Biochemist: What surface does this minibinder cover on the flagellar secretion chaperone FliS, from Gammaproteobacteria?

The target is: MAVQKTKAALIMEAQAADMTAHQVISLLLEGALERVGQAKYCISSGNTEDKALLFGKIIAIINGLRNSLDLAAGGEIAQNLDGLYDYMANRVGDAATTEEYAVMNEIEALLLEIKCGWDDIAMGQQQEKMTA

The starting binder is: NFEDFLRAIRRVSLNGGGGSAEERRRRFREQLRKAVQPSEEDLEFLREFLRLAFNDDLSAVEELAELLRRFSEYKRRR

Co-folded model of the target and the binder:
Amino acid sequence: MAVQKTKAALIMEAQAADMTAHQVISLLLEGALERVGQAKYCISSGNTEDKALLFGKIIAIINGLRNSLDLAAGGEIAQNLDGLYDYMANRVGDAATTEEYAVMNEIEALLLEIKCGWDDIAMGQQQEKMTA
Amino acid sequence: NFEDFLRAIRRVSLNGGGGSAEERRRRFREQLRKAVQPSEEDLEFLREFLRLAFNDDLSAVEELAELLRRFSEYKRRR
């Protein structure tokens, strides 16, 4: 692990100031997804201390993503995404009163839907530029 | 309602077809991009979030919480 850095870590060390807003958001969604996977492992292995820290990390990332929204200019889409992020943060925050693994699966599915749609924007935009 | 919104996100991933369906998906992608337009100061916060998010040392969660508090306070004052 110390010898091998993730692509995101290498980008952060070398090129963070040059990353576009789209790249930053995409990597934050990926970071949240990876933390959800780690949390699921902690739940399965009984590591309650690391689980609690991971839940806190997931909530912080989600709320950071909420603060990236332009509610004034983004209209209904921005309001819906804000509401979805709020729901997700509250779901994680309340997970101890419900089925924690099921909450993690729900959060994972929602993050994947958002990330897939977000990443597809860049791919679709590149295709449109090439044909224009 | 979140289910309608999620269906719209999924349709962004299903490029194809022609006519008005493709035009609706193109418009949705443009609107989604406009919904997330962080300012330069927002990006400074988000880059720090990114660095801390990929830090495997779980003690970083306290730094993330403090960063979130500062980011939220900055956004409230705008």
């Amino acid at each position: 692990m110390a010898v091998q850095k993730t692509k995101a870590a290498l980008i952060m060390e070398a090129q963070a100031a040059d990353m576009t807003a789209h790249q930053v958001i995409s990597l934050l969604l990926e970071g949240a997804l990876e933390r959800v996977g780690q949390a699921k492992y902690c739940i399965s292995s009984g590591n309650t201390e690391d689980k609690a820290l991971l839940f806190g990390k997931i909530i912080a990332i989600i709320n950071g993503l909420r603060n990236s929204l332009d509610l004034a200019a983004g209209g209904e889409i921005a309001q819906n995404l804000d509401g979805l992020y709020d729901y997700m943060a509250n779901r994680v925050g309340d997970a101890a009163t419900t089925e924690e693994y099921a909450v993690m699966n729900e959060i994972e599915a929602l993050l994947l839907e958002i990330k897939c749609g977000w990443d597809d924007i860049a791919m679709g935009q590149q295709q449109e530029k090439m044909t224009a | 309602n979140f289910e309608d919104f999620l269906r719209a996100i999924r349709r962004v991933s299903l490029n194809g077809g022609g006519g008005s369906a493709e035009e609706r998906r193109r418009r949705f992608r443009e609107q989604l991009r406009k919904a997330v337009q962080p300012s330069e100061e927002d990006l400074e916060f988000l880059r720090e979030f990114l660095r801390l998010a990929f830090n495997d040392d779980l003690s970083a969660v306290e730094e993330l919480a403090e960063l979130l508090r500062r980011f939220s306070e900055y956004k409230r004052r705008r």

Structural biologist: It covers several helices, with hydrophobic patches bordered by polar and charged residues. All structures and changes in binding here are computed predictions, not measurements.

Biochemist: Take the best design so far as the baseline. What about a variant with binder swaps S to Q at position 13 and F to L at position 54?

Structural biologist: S13 grazes target G117 and D120, while F54 rests on target L27 and G31. The variant comes out behind in the prediction. Q13 finds no stable partner and L54 only skims the surface, so lost aromatic packing may contribute.

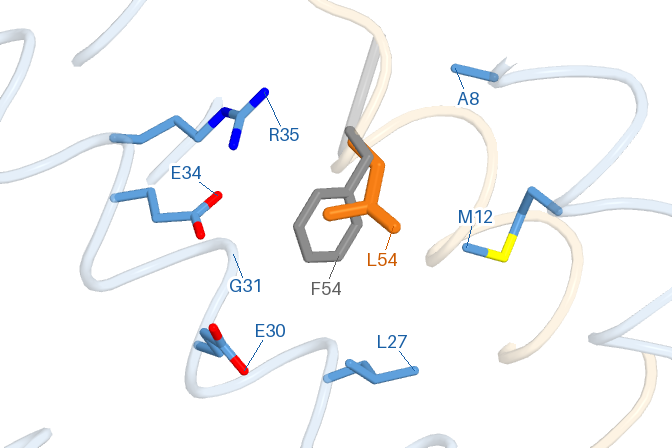
F to L at position 54 near target L27, G31 and R35, with the old side chain gray, the new orange and target residues blue. Here and below, any dashes link polar atoms that lie close in one sampled model; a bond that most other predictions lack is treated as absent in the text.

Biochemist: N to S at position 55, with K to R at position 75?

Structural biologist: N55's backbone hydrogen-bonds to target K57, and K75 to target N67's backbone. The prediction is about level. S55 keeps its bond, which needs no particular side chain. R75 also reaches target L69's backbone, without evident benefit.

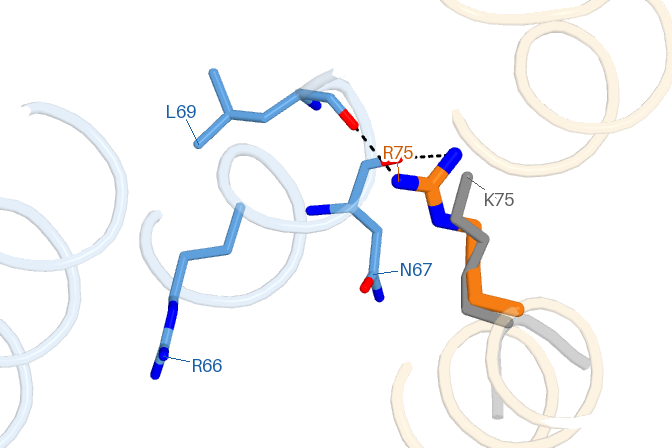
K to R at position 75, beside target N67 and L69.

Biochemist: S to Q at position 13, with Q to G at position 31?

Structural biologist: S13 is peripheral, and Q31 lies against target I77. This comes out roughly even. Q13 brushes target E113, contact with I77 thins, and binder R10 loses its salt bridge. The contacts don't explain why this is tolerated.

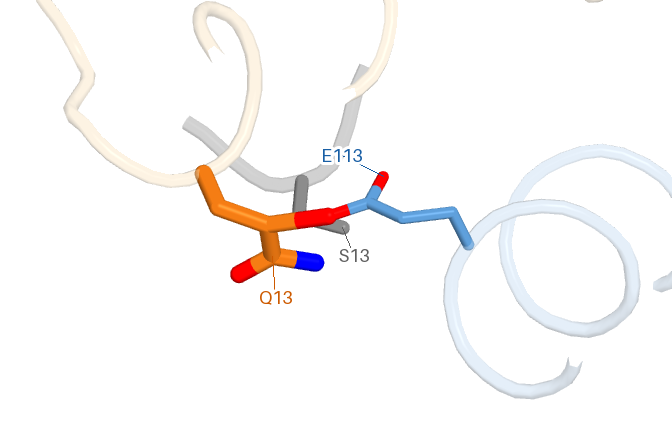
S to Q at position 13 near target E113, with the old binder overlaid on the new pose.

Biochemist: L to W at position 6, and F to E at position 49?

Structural biologist: L6 touches target L110, and F49 covers target G64. The pair comes out far behind in the prediction, with no reliable placement. Tryptophan may be too bulky, or glutamate may bury an unpaired charge.

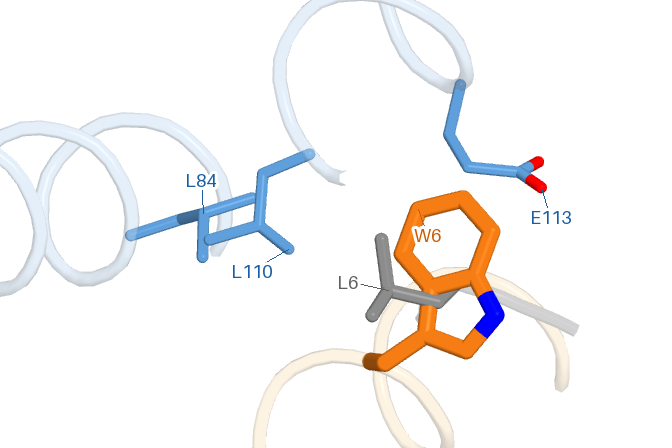
L to W at position 6, near target L84, L110 and E113.

Biochemist: K to Y at position 34, and L to I at position 64?

Structural biologist: K34 skims target D70 and G74; L64 meets target K57 and A60. In the prediction, this variant comes out behind. Both replacements keep those neighbors, but binder A53 loses its backbone bond to target K57. Branched isoleucine might shift the local packing.

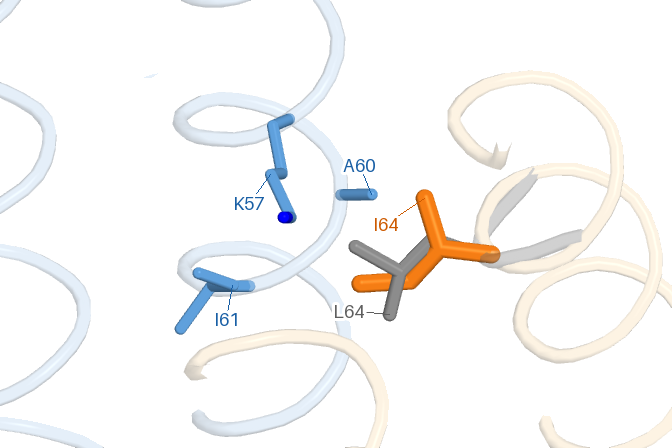
L to I at position 64, beside target K57, A60 and I61.

Biochemist: How about D to H at position 42, with L to D at position 52?

Structural biologist: D42 hardly reaches target N67, and L52's backbone bonds to target K57. These come out far behind in the prediction, and the bound arrangement is uncertain. Aspartate may destabilize the binder's helix, though neither swap is isolated.

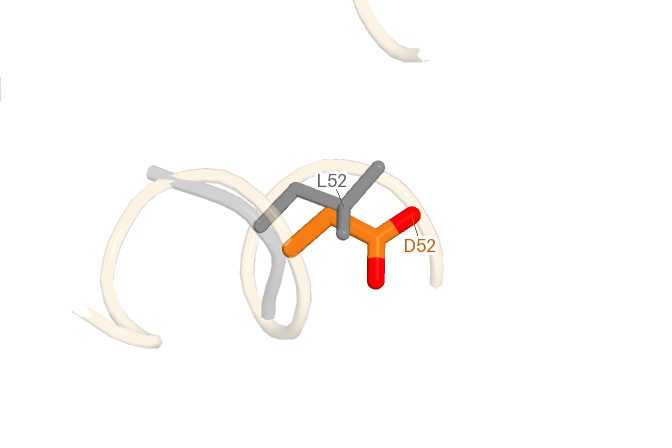
L to D at position 52, with no target residue close enough to draw.

Biochemist: R to Y at position 10, and L to V at position 32?

Structural biologist: R10 forms a salt bridge with target E113, and L32 sits against target W118 and I121. The variant comes out behind in the prediction. V32 keeps both partners and adds target I77, but Y10 has no lasting contact, and binder F2 and L6 lose packing. The first helix probably loosens.

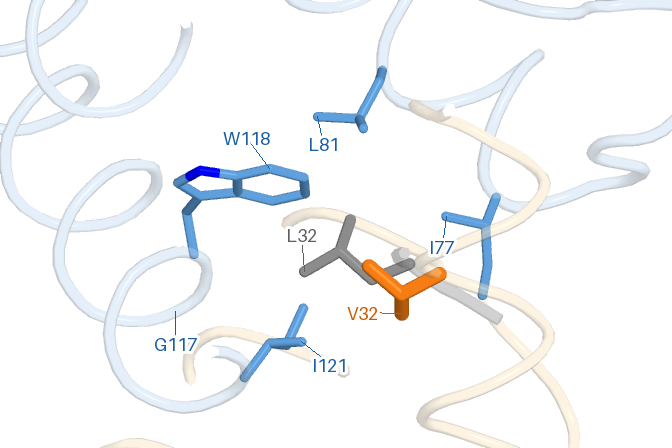
L to V at position 32, among target I77, W118 and I121.

Biochemist: I to L at position 9, and L to F at position 32?

Structural biologist: I9 touches target I114, and L32 again has W118 and I121. This pair comes out ahead in the prediction and becomes the baseline. L9 adds target E113 and G117, while F32 adds target I77, L81 and G117. Together they seem to fill a hydrophobic groove more completely.

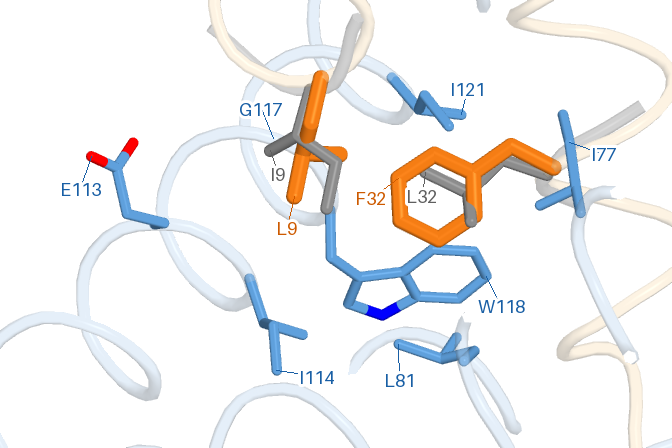
L to F at position 32 and I to L at position 9, among target L81, I114, G117 and W118.

Biochemist: L to V at position 6, with K to A at position 75?

Structural biologist: L6 now touches target L110 and E113, and K75 bonds to target N67. The prediction hardly moves. V6 keeps only E113, and A75 touches N67 without bonding. A new bond from binder R78 to that residue's backbone may compensate.

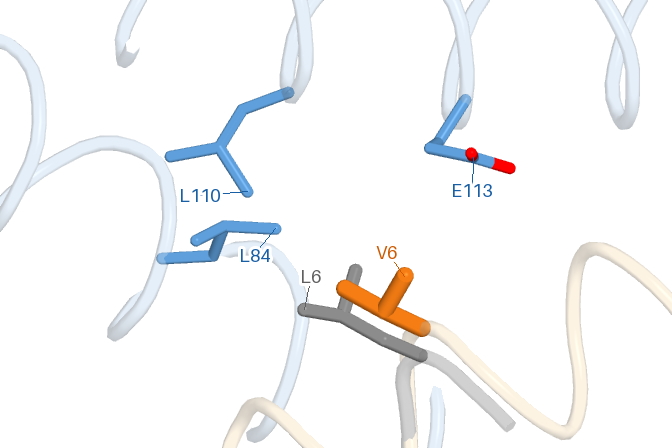
L to V at position 6, near target L110 and E113.

Biochemist: K to R at position 34, and E to R at position 63?

Structural biologist: K34 lightly touches target D70, A73 and G74, and E63 has no regular partner. The variant comes out ahead in the prediction, so both swaps join the baseline. Neither arginine adds contacts that explain it. A more positive binder might suit the target's acidic residues, but that is conjecture.

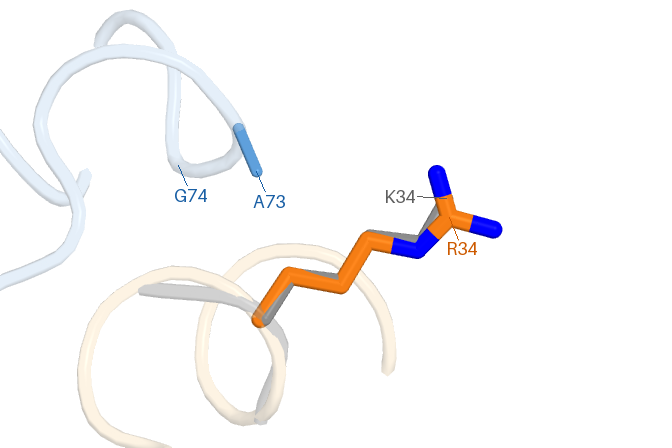
K to R at position 34, near target A73 and G74.

Biochemist: S to Q at position 13, together with K to R at position 75?

Structural biologist: S13 grazes target D120, and K75 holds target N67. They come out about level, leaving the baseline unchanged. Q13 settles against target C116 and D120, and R75 adds its bond to target L69. Such polar contacts may merely replace those with water.

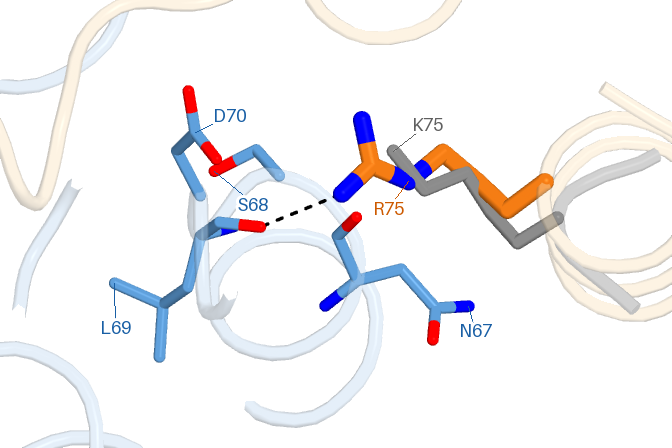
K to R at position 75, beside target N67, S68 and L69.

Biochemist: N to Q at position 55, and V to L at position 61?

Structural biologist: N55's backbone bonds to target K57, and V61 nestles against target L53, G56 and K57. Here the variant comes out behind in the prediction. Both keep their partners, but binder V36 and F54 each lose packing. The longer side chains may nudge the binder out of position.

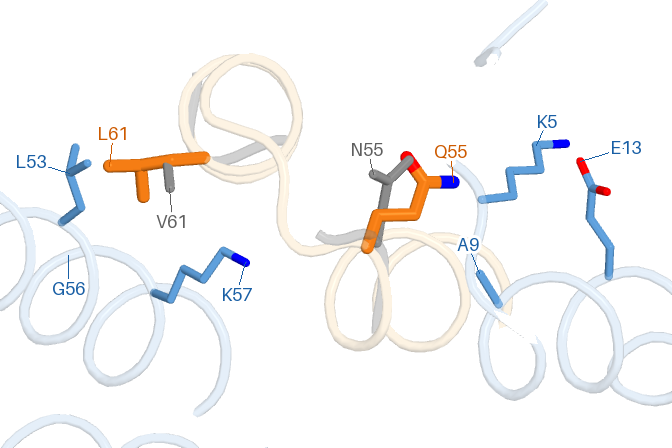
V to L at position 61 and N to Q at position 55, near target L53, G56 and K57.

Biochemist: A to M at position 53, with K to R at position 75?

Structural biologist: A53 touches target I61 and bonds through its backbone to target R35 and K57; K75 bonds to target N67. In the prediction, this comes out far behind. M53 adds packing against target L28, G31 and R35, while binder F54 loses target G31. R75 again reaches target L69 and is tolerated in other variants, so crowding by methionine is the likelier cause.

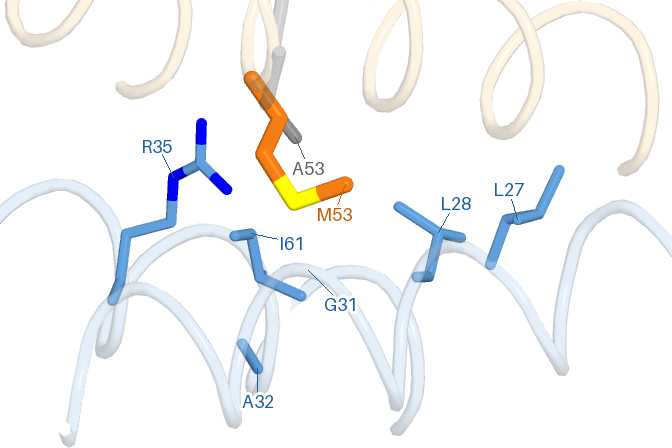
A to M at position 53, among target L28, G31, R35 and I61.

Biochemist: N to S at position 1, and F to L at position 5?

Structural biologist: N1 has no settled contact, whereas F5 spans target I77, N80, L81 and L84. The pair comes out behind in the prediction. S1 stays free, L5 shifts to target L84 and Y87, and binder L9 loses target I114. The ring probably helps seat this helix.

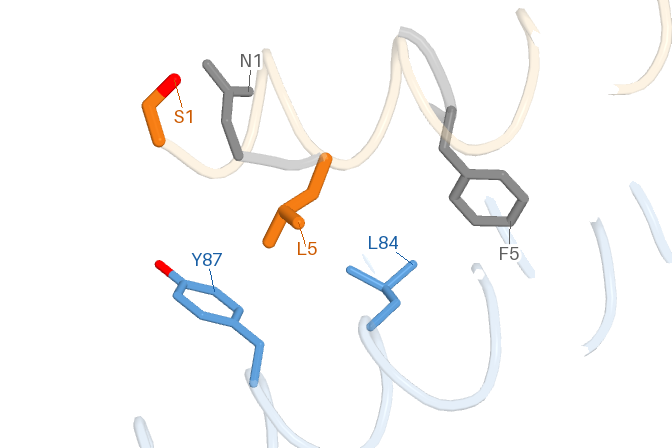
F to L at position 5 and N to S at position 1, with target L84 and Y87 and the old binder overlaid on the new pose.

Biochemist: F to V at position 5, and V to Y at position 61?

Structural biologist: F5 covers that same patch, and V61 meets target L53, G56 and K57. This variant comes out far behind in the prediction. V5 makes no consistent contact, and Y61 loses K57. Too little bulk at one site and too much at the other could both matter.

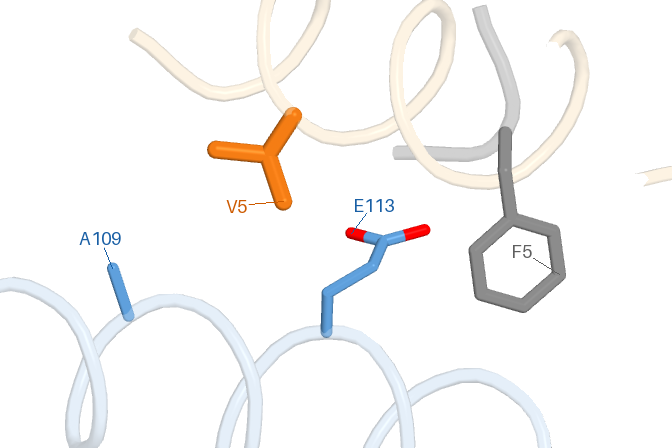
F to V at position 5, with target A109 and E113 and the old binder overlaid on the new pose.

Biochemist: R to K at position 29, and A to T at position 35?

Structural biologist: R29 leans on target I121. A35 fits against target G74, I77 and A78, with a backbone bond to target D70. Together the swaps come out behind in the prediction. K29 keeps its partner, but T35 retains only A78 and the bond, and binder F32 loses target G117. Threonine may be too large here.

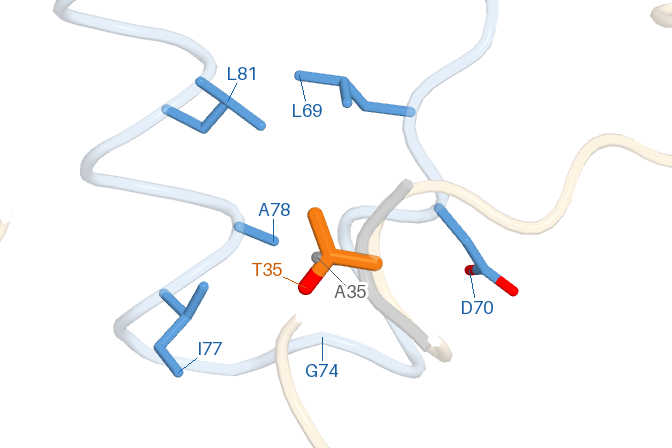
A to T at position 35, near target D70, G74, I77 and A78.

Biochemist: Which design is best overall?

Structural biologist: The one carrying I to L at position 9, L to F at position 32, K to R at position 34 and E to R at position 63. It comes out far ahead of the start in the prediction, with a confidently modelled interface.

Its sequence is: NFEDFLRALRRVSLNGGGGSAEERRRRFREQFRRAVQPSEEDLEFLREFLRLAFNDDLSAVERLAELLRRFSEYKRRR

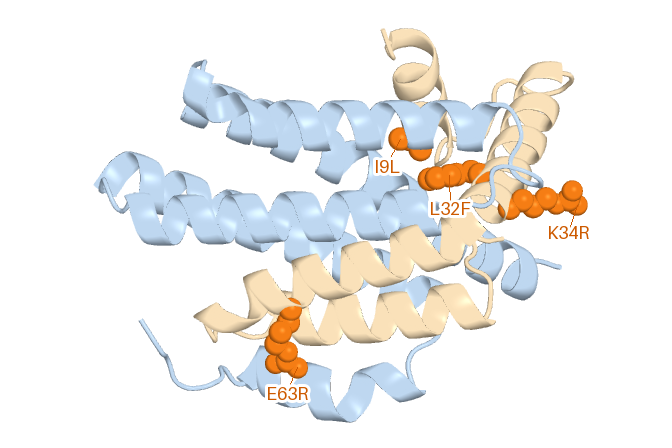
The final complex, with the target pale blue, the binder pale orange and side chains that differ from the start as orange spheres.

Biochemist: So what does this target want from a binder?

Structural biologist: The predictions favor hydrophobic side chains sized to each site: binder F5 against target L81 and L84, binder L9 and F32 around target I114 and W118, and binder F49 and F54 over target G64 and G31. They favor keeping binder A35, A53 and V61 small, and preserving the backbone bonds to target D70, R35 and K57. Arginines at binder positions 34 and 63 are favored as a pair, while positions 13 and 75 seem permissive.

Since the swaps come in pairs, these individual preferences are inferences. They suggest avoiding smaller residues at the aromatic sites, extra bulk in the snug ones, and acidic residues at binder positions 49 and 52.